# Designing a nanobody against a nucleotidyl transferase domain

The target is a polymerase nucleotidyl transferase domain-containing protein from Candidatus Viridilinea mediisalina.

Target sequence: MNTYPPIVANALDTLSLFCREWGIIEVALFGSVLRDDFHAASDIDLLVRFHDDVDYSLFDLVRMGDQLEAIFGRHVDIIDRKALEQSANPIRRNSIFDSAEVIYAER

Starting nanobody, numbered sequentially: QVQLQESGGGLVQPGGSLTLSCAASGYTGRFLEMGWFRQAPGKENEGVAAIDTGDGETTYADSVKGRFTISRDNAKDTVYLRMNSLKPEDTAIYYCASLPLVDVRVPLKIYWGQGTQVTVSS

This is the structural model for those sequences.
């Protein structure tokens, strides 16, 4: 039974708008935000699935990061799910996939 | 750990020119993209120019097209921004940014330099 911190729960509507803007079809939490050691200085870790036709640039990544920081009130790390599937480190990859909890999904 | 160091900033008159450089160190892999951003007082961070390190494809903000040129030294991990026809509106702190190849770095992490000041005034 998982209870999200209020900062995540309060962000879900704005996150939905952000996802539609960027062609994101799924977002999941992982890392400290799901654990008891999450605190005011903790980063938010997001596992993100982009629609297949999205091709983001360096400029886009900077804009996404700024928008997510405004939404969550702290630094947000993005992991592209497709990139993680291609990772050569299967222990880290499987750990993230096994622990991730979906908070946004496009129908 | 990736470290980026900018240089070449300074004070210049309107219509003048400067060339910024950015040297990358502490990373043995390849970068996917490197570029320049700027932040003027009271303004948001703005993308200026970027270059794909594989095919050399370049991207520019509309406000600098035709005046600024980004280039890369193939033999070094160094990116340059040649700035011509400078205007007072170009006054800002200029930051180098890099995106390592995704397979080498998880999460998607942009590395930033410390910034170099460019001031365009009479």
């Amino acid at each position: 039974m998982n209870t999200y911190p209020p900062i995540v729960a309060n962000a879900l509507d704005t996150l939905s708008l952000f996802c539609r803007e960027w062609g994101i079809i799924e977002v999941a939490l992982f890392g400290s935000v799901l654990r008891d050691d999450f605190h005011a200085a903790s980063d938010i870790d997001l596992l993100v699935r982009f629609h297949d036709d999205v091709d983001y640039s360096l400029f886009d990544l900077v804009r996404m990061g700024d928008q997510l920081e405004a939404i969550f009130g702290r630094h947000v790390d993005i992991i592209d799910r497709k990139a993680l599937e291609q990772s050569a480190n299967p222990i880290r990859r499987n750990s993230i996939f096994d622990s991730a909890e979906v908070i946004y999904a496009e129908r | 750990q990736v470290q980026l160091q900018e240089s070449g900033g300074g004070l210049v008159q309107p219509g003048g020119s400067l060339t910024l450089s950015c040297a990358a160190s502490g990373y043995t892999g390849r970068f996917l993209e490197m570029g320049w951003f700027r932040q003027a007082p009271g303004k948001e961070n703005e993308g200026v120019a970027a270059i794909d390190t594989g095919d050399g494809e370049t991207t520019y903000a509309d406000s600098v097209k035709g005046r600024f040129t980004i280039s890369r030294d193939n033999a070094k991990d160094t990116v340059y921004l040649r700035m011509n026809s400078l205007k007072p509106e170009d006054t800002a702190i200029y930051y180098c940014a890099s995106l390592p190849l995704v397979d080498v770095r998880v999460p998607l992490k942009i590395y930033w330099g410390q910034g170099t000041q460019v001031t365009v005034s009479s």

All structures and binding effects here are computed, and none is measured.

## The nanobody face opposite target Leu58 and Phe59

Q: What happens when the nanobody takes isoleucine in place of Gly35 (CDR1) and asparagine in place of Thr59 (CDR2)?

A: This candidate is a far poorer predicted binder, so the starting design remains the current lead. No reliable complex emerges. Gly35 grazes target Leu58 and Thr59 rests against target Phe59, so crowding or added polarity may be responsible.

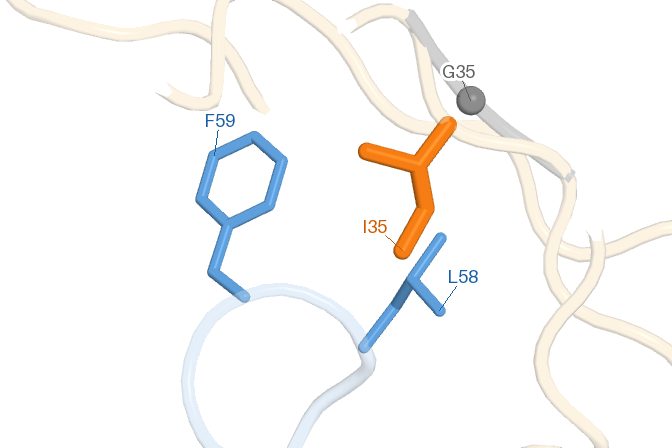
Isoleucine (orange) in place of Gly35 (gray), overlaid on the earlier pose, near target Leu58 and Phe59 (blue). Here and below, any dashes link polar atoms that lie close in one sampled model; a bond that most other predictions lack is treated as absent in the text.

Q: How about valine in place of Ala50 (CDR2) and, in CDR3, serine in place of Val106, aspartate in place of Leu108 and valine in place of Ile110?

A: The candidate underperforms in silico. Leu108 contacts target Tyr56, Leu61 and Ile78 and pairs backbones with Ile78. Aspartate loses all this and, in a shifted pose, sits near the target's like-charged Asp43 and Asp77, probably outweighing the new hydrogen bonds.

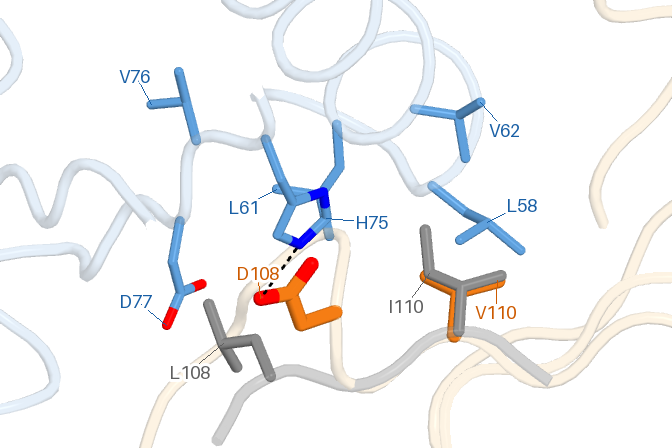
Aspartate in place of Leu108 and valine in place of Ile110, old binder overlaid on the new pose, near target Leu58, Leu61, His75 and Asp77.

Q: What of methionine in place of Val106 and serine in place of Ile110?

A: The pair is predicted to be strongly deleterious, and no dependable pose results. Ile110 covers target Leu58, Leu61 and Val62, a greasy patch that small, polar serine probably suits badly.

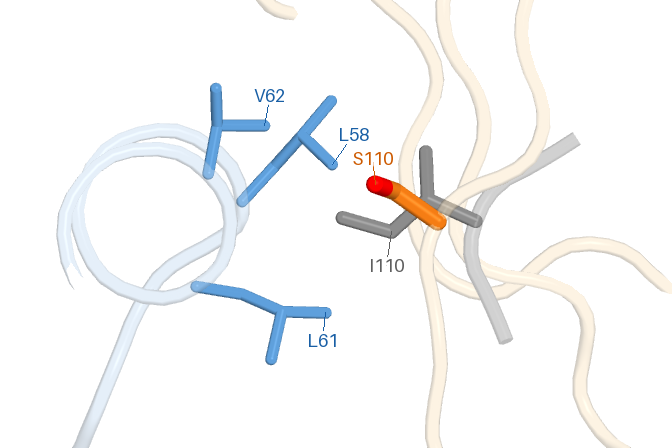
Serine in place of Ile110, with target Leu58, Leu61 and Val62.

Q: Suppose we put tyrosine in place of Glu33, histidine in place of Gly35, leucine in place of Ala50 and phenylalanine in place of Ala97?

A: The candidate is far inferior by the score, and its placement is uncertain. All four original residues lie by target Leu58 or Phe59, so enlarging them together may leave those side chains no room.

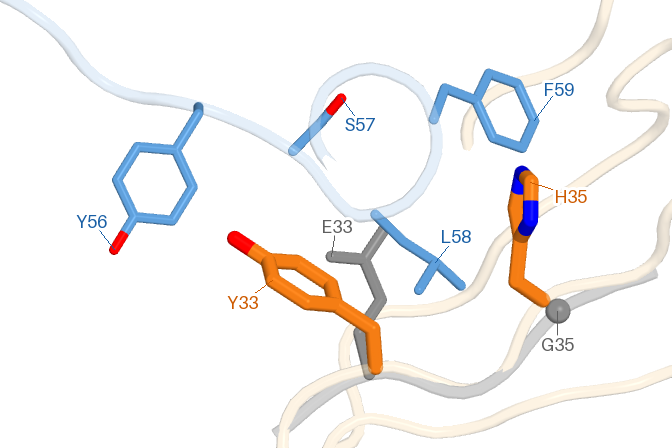
Tyrosine in place of Glu33 and histidine in place of Gly35, overlaid on the earlier pose, near target Leu58 and Phe59.

Q: What follows from isoleucine in place of Thr53, serine in place of Asp55, arginine in place of Pro107 and valine in place of Ile110?

A: The set is predicted to be neutral and is not kept. Nanobody positions 53 and 55 make no lasting contact. Arg107 retains target Asp77 but loses Ile79, while Val110 retains target Leu58 and Val62 but loses Leu61.

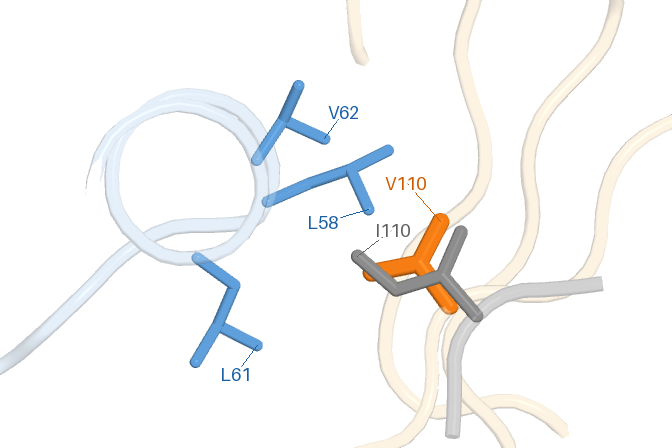
Valine in place of Ile110, with target Leu58, Leu61 and Val62.

Q: How does CDR3 fare with tyrosine in place of Ala97 and phenylalanine in place of Leu99?

A: These edits are predicted to destabilize the complex severely, leaving no trustworthy pose. Ala97 skims target Leu58 and Leu99 meets target Leu61, so two aromatic rings may be too bulky here.

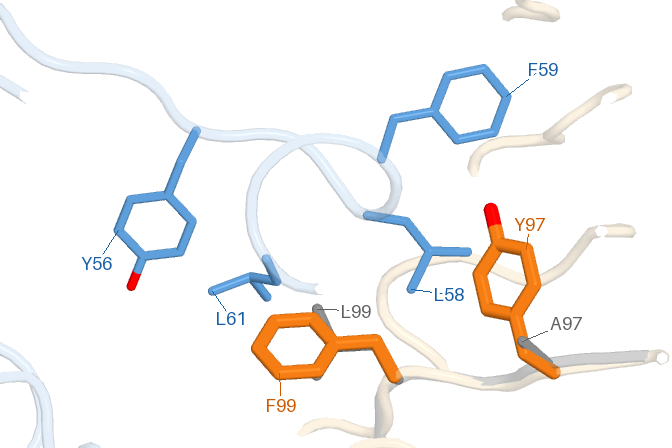
Tyrosine in place of Ala97 and phenylalanine in place of Leu99, overlaid on the earlier pose, near target Leu58 and Leu61.

Q: And glycine in place of Glu33, arginine in place of Ala50 and alanine in place of Asp103?

A: The result is a poorer predicted binder. Glycine gives up Glu33's hydrogen bond to the target Leu58 backbone and most of its packing. Arg50 reaches target Ser57 but brings charge beside Phe59, and the nanobody's Thr59 and Leu99 lose their contacts.

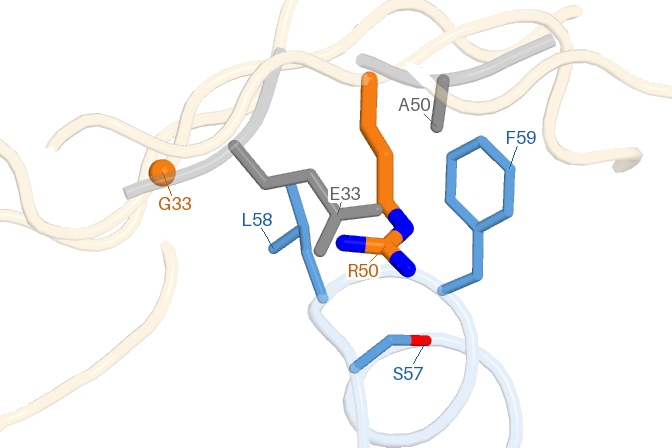
Arginine in place of Ala50 and glycine in place of Glu33, with target Ser57, Leu58 and Phe59.

## CDR1, CDR3 and the target strand around Ile78

Q: What comes of lysine in place of Leu32, isoleucine in place of Thr53, glycine in place of Val104 and isoleucine in place of Leu108?

A: This candidate outperforms in silico and becomes the current lead. Ile108 loses target Tyr56 but keeps Leu61, Ile78 and the backbone pairing. Lys32 now brushes target Tyr56, and Gly104 brushes target Ile79, Ala83 and Leu84. Such light contacts do not clearly explain the gain.

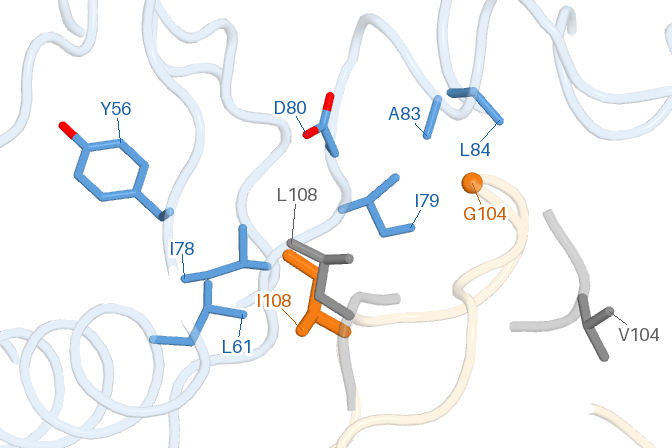
Isoleucine in place of Leu108 and glycine in place of Val104, with target Leu61, Ile78, Ala83 and Leu84.

Q: What about tryptophan in place of Glu33, glycine in place of Val106 and methionine in place of Pro107?

A: Together they are predicted to stabilize the complex, and the current lead adopts them. Trp33 lies against target Ser57 and Leu58, and Met107 against target Ile79. Gly106 pairs backbones with target Asp80, and Gly104's backbone bonds to target Ser87. The glycines may let CDR3 settle closer, though Leu99 and Ile108 release target Leu61.

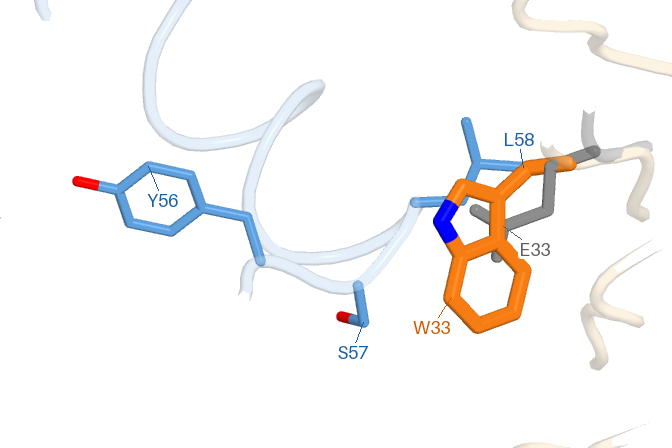
Tryptophan in place of Glu33, with target Tyr56, Ser57 and Leu58.

Q: What is the effect of glycine in place of Trp33, glycine in place of Asp103 and leucine in place of Gly104?

A: The candidate is inferior by the score. The tryptophan's contacts with target Ser57 and Leu58 vanish, as does position 104's backbone bond to target Ser87. Either loss could matter, and regaining target Leu61 apparently does not compensate.

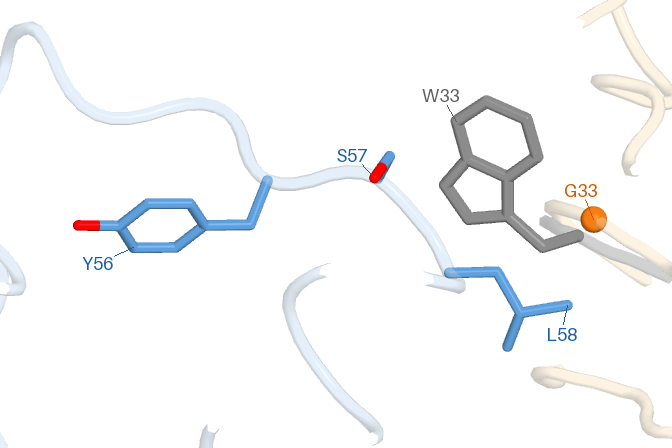
Glycine in place of Trp33, with target Tyr56, Ser57 and Leu58.

Q: How do isoleucine in place of Gly35 and glycine in place of Ala50 work together?

A: They make a much poorer predicted binder, without a credible pose. Glycine removes the methyl group that meets target Leu58 and Phe59. Both candidates carrying Ile35 lack a firm pose, which suggests crowding, though neither isolates it.

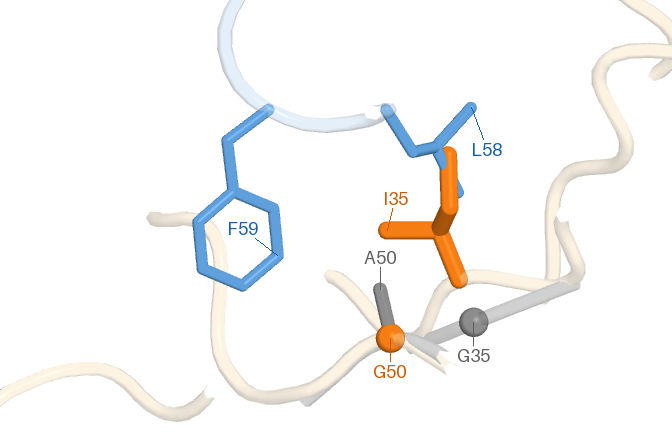
Isoleucine in place of Gly35 and glycine in place of Ala50, overlaid on the earlier pose, near target Leu58 and Phe59.

## CDR3 and the target helices

Q: What does CDR3 make of threonine in place of Arg105 and valine in place of Ile110?

A: The pair is predicted to be beneficial and joins the current lead. Thr105 keeps the backbone bond to target Arg92 while removing a positive charge, which may ease repulsion. Val110 keeps target Leu58 and Val62, and Leu99 takes over target Leu61. Valine also appears in the neutral candidate, so its own contribution is unclear.

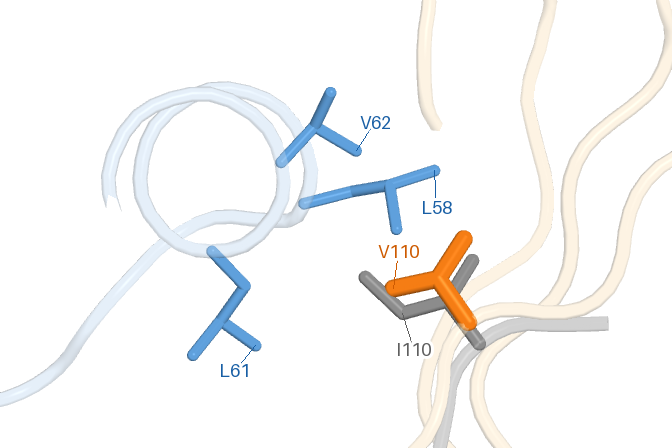
Valine in place of Ile110, with target Leu58, Leu61 and Val62.

Q: What happens with proline in place of Ala50 and threonine in place of Gly106?

A: The candidate underperforms heavily in silico. Pro50 retains alanine's contacts, and Thr106 keeps the pairing with target Asp80 while adding Ala83 and Leu84. However, Gly104 loses target Ser87 and the nanobody's Thr59 loses target Phe59. Proline may also strain its strand, since the contacts explain the drop only partly.

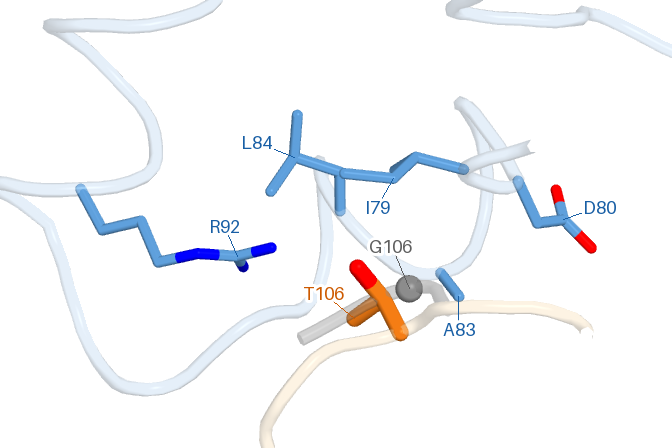
Threonine in place of Gly106, with target Asp80, Ala83 and Leu84.

Q: Consider glycine in place of Ala97, aspartate in place of Val102, proline in place of Gly104 and leucine in place of Val110. How do they compare?

A: The combination is predicted to be deleterious. Pro104 preserves the bond to target Ser87, but Leu110 trades target Leu58 for Leu61. Asp102 loses valine's faint contact with target Asp80 and Ala83, perhaps through repulsion.

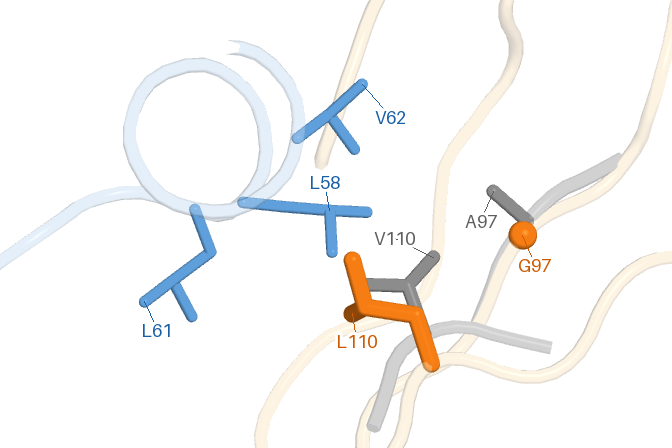
Leucine in place of Val110 and glycine in place of Ala97, with target Leu58, Leu61 and Val62.

## Both sides of the interface

Q: What about valine in place of Trp33, tryptophan in place of Gly35, asparagine in place of Gly106 and phenylalanine in place of Val110?

A: The candidate is far inferior by the score. The pose shifts, with Trp35 contacting target Leu58, Phe59 and Val62 and Asp103 forming a salt bridge with target Arg92. Bonds to target Tyr56, Asp80 and Ser87 disappear, suggesting that the new bulk displaces the original fit.

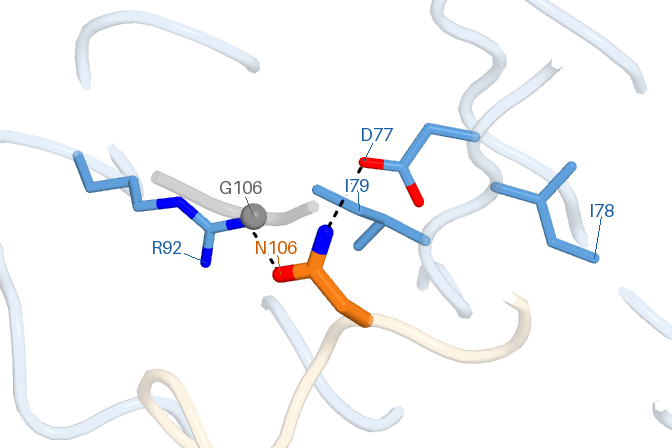
Asparagine in place of Gly106, old binder overlaid on the new pose, near target Asp77 and Arg92.

Q: And serine in place of Gly35, glycine in place of Ala50 and asparagine in place of Gly106?

A: They are predicted to destabilize the complex greatly. The nanobody shifts, Asn106 loses the pairing with target Asp80, and Gly50 only grazes target Phe59. Trp33 lets go of target Tyr56 and Ser57, so both sides appear to loosen.

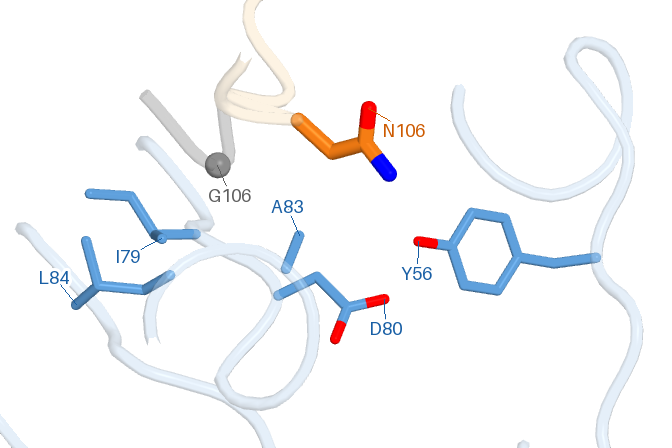
Asparagine in place of Gly106, with target Ile79, Asp80 and Ala83.

Q: What results from valine in place of Ala50, tyrosine in place of Asp103, lysine in place of Gly104 and threonine in place of Val110?

A: This is a far poorer predicted binder. Val50 and Lys104 retain the old contacts, and Tyr103 rests against target Ala83. Polar Thr110, however, scarcely reaches target Leu58 and Val62, Trp33 loses its bond to target Tyr56, and Leu99 loses target Leu61. Weaker hydrophobic packing is a plausible cause.

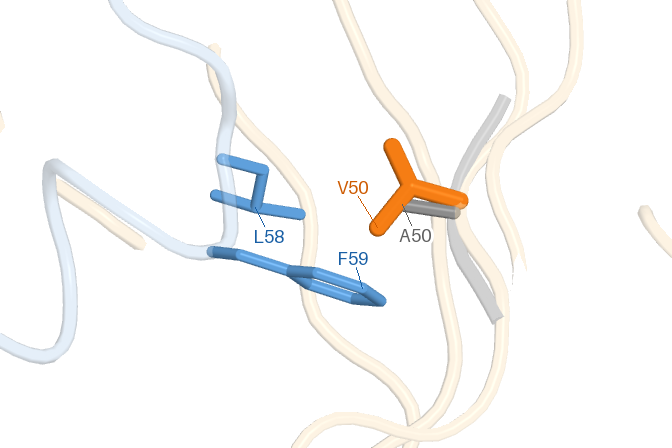
Valine in place of Ala50, with target Leu58 and Phe59.

## What the target wants

The best design is the lead that gains Thr105 and Val110, also carrying Lys32, Trp33, Ile53, Gly104, Gly106, Met107 and Ile108. It is far superior to the start by the score, with a confidently predicted interface.

Final sequence: QVQLQESGGGLVQPGGSLTLSCAASGYTGRFKWMGWFRQAPGKENEGVAAIDIGDGETTYADSVKGRFTISRDNAKDTVYLRMNSLKPEDTAIYYCASLPLVDGTGMIKVYWGQGTQVTVSS

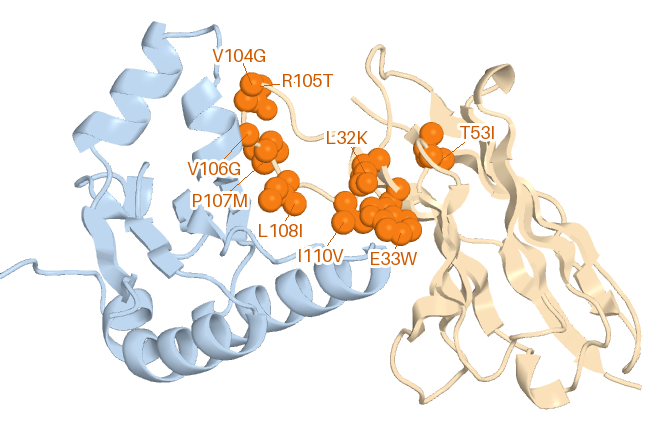
The final complex, target pale blue and nanobody pale orange, with side chains that differ from the start as orange spheres.

The predictions favor snug, largely nonpolar cover for target Leu58, Phe59, Leu61 and Val62. The nanobody supplies aromatic Trp33, Phe37 and Trp112, aliphatic Leu99 and Val110, and small Ala50 and Thr59, with Gly35 leaving room.

They also favor a CDR3 that binds through its backbone, joining Gly104 to target Ser87, Thr105 to Arg92, Gly106 to Asp80 and Ile108 to Ile78. Hydrophobic Met107 and Ile108 add packing against target Ile79, Phe50 and Ile78.

Because edits come in groups, individual blame is uncertain, but the predictions argue against replacing the nanobody's Gly35 or Ala50, and against glycine at 33, aromatics at 97 and 99, negative charge at 108 and polar side chains at 110.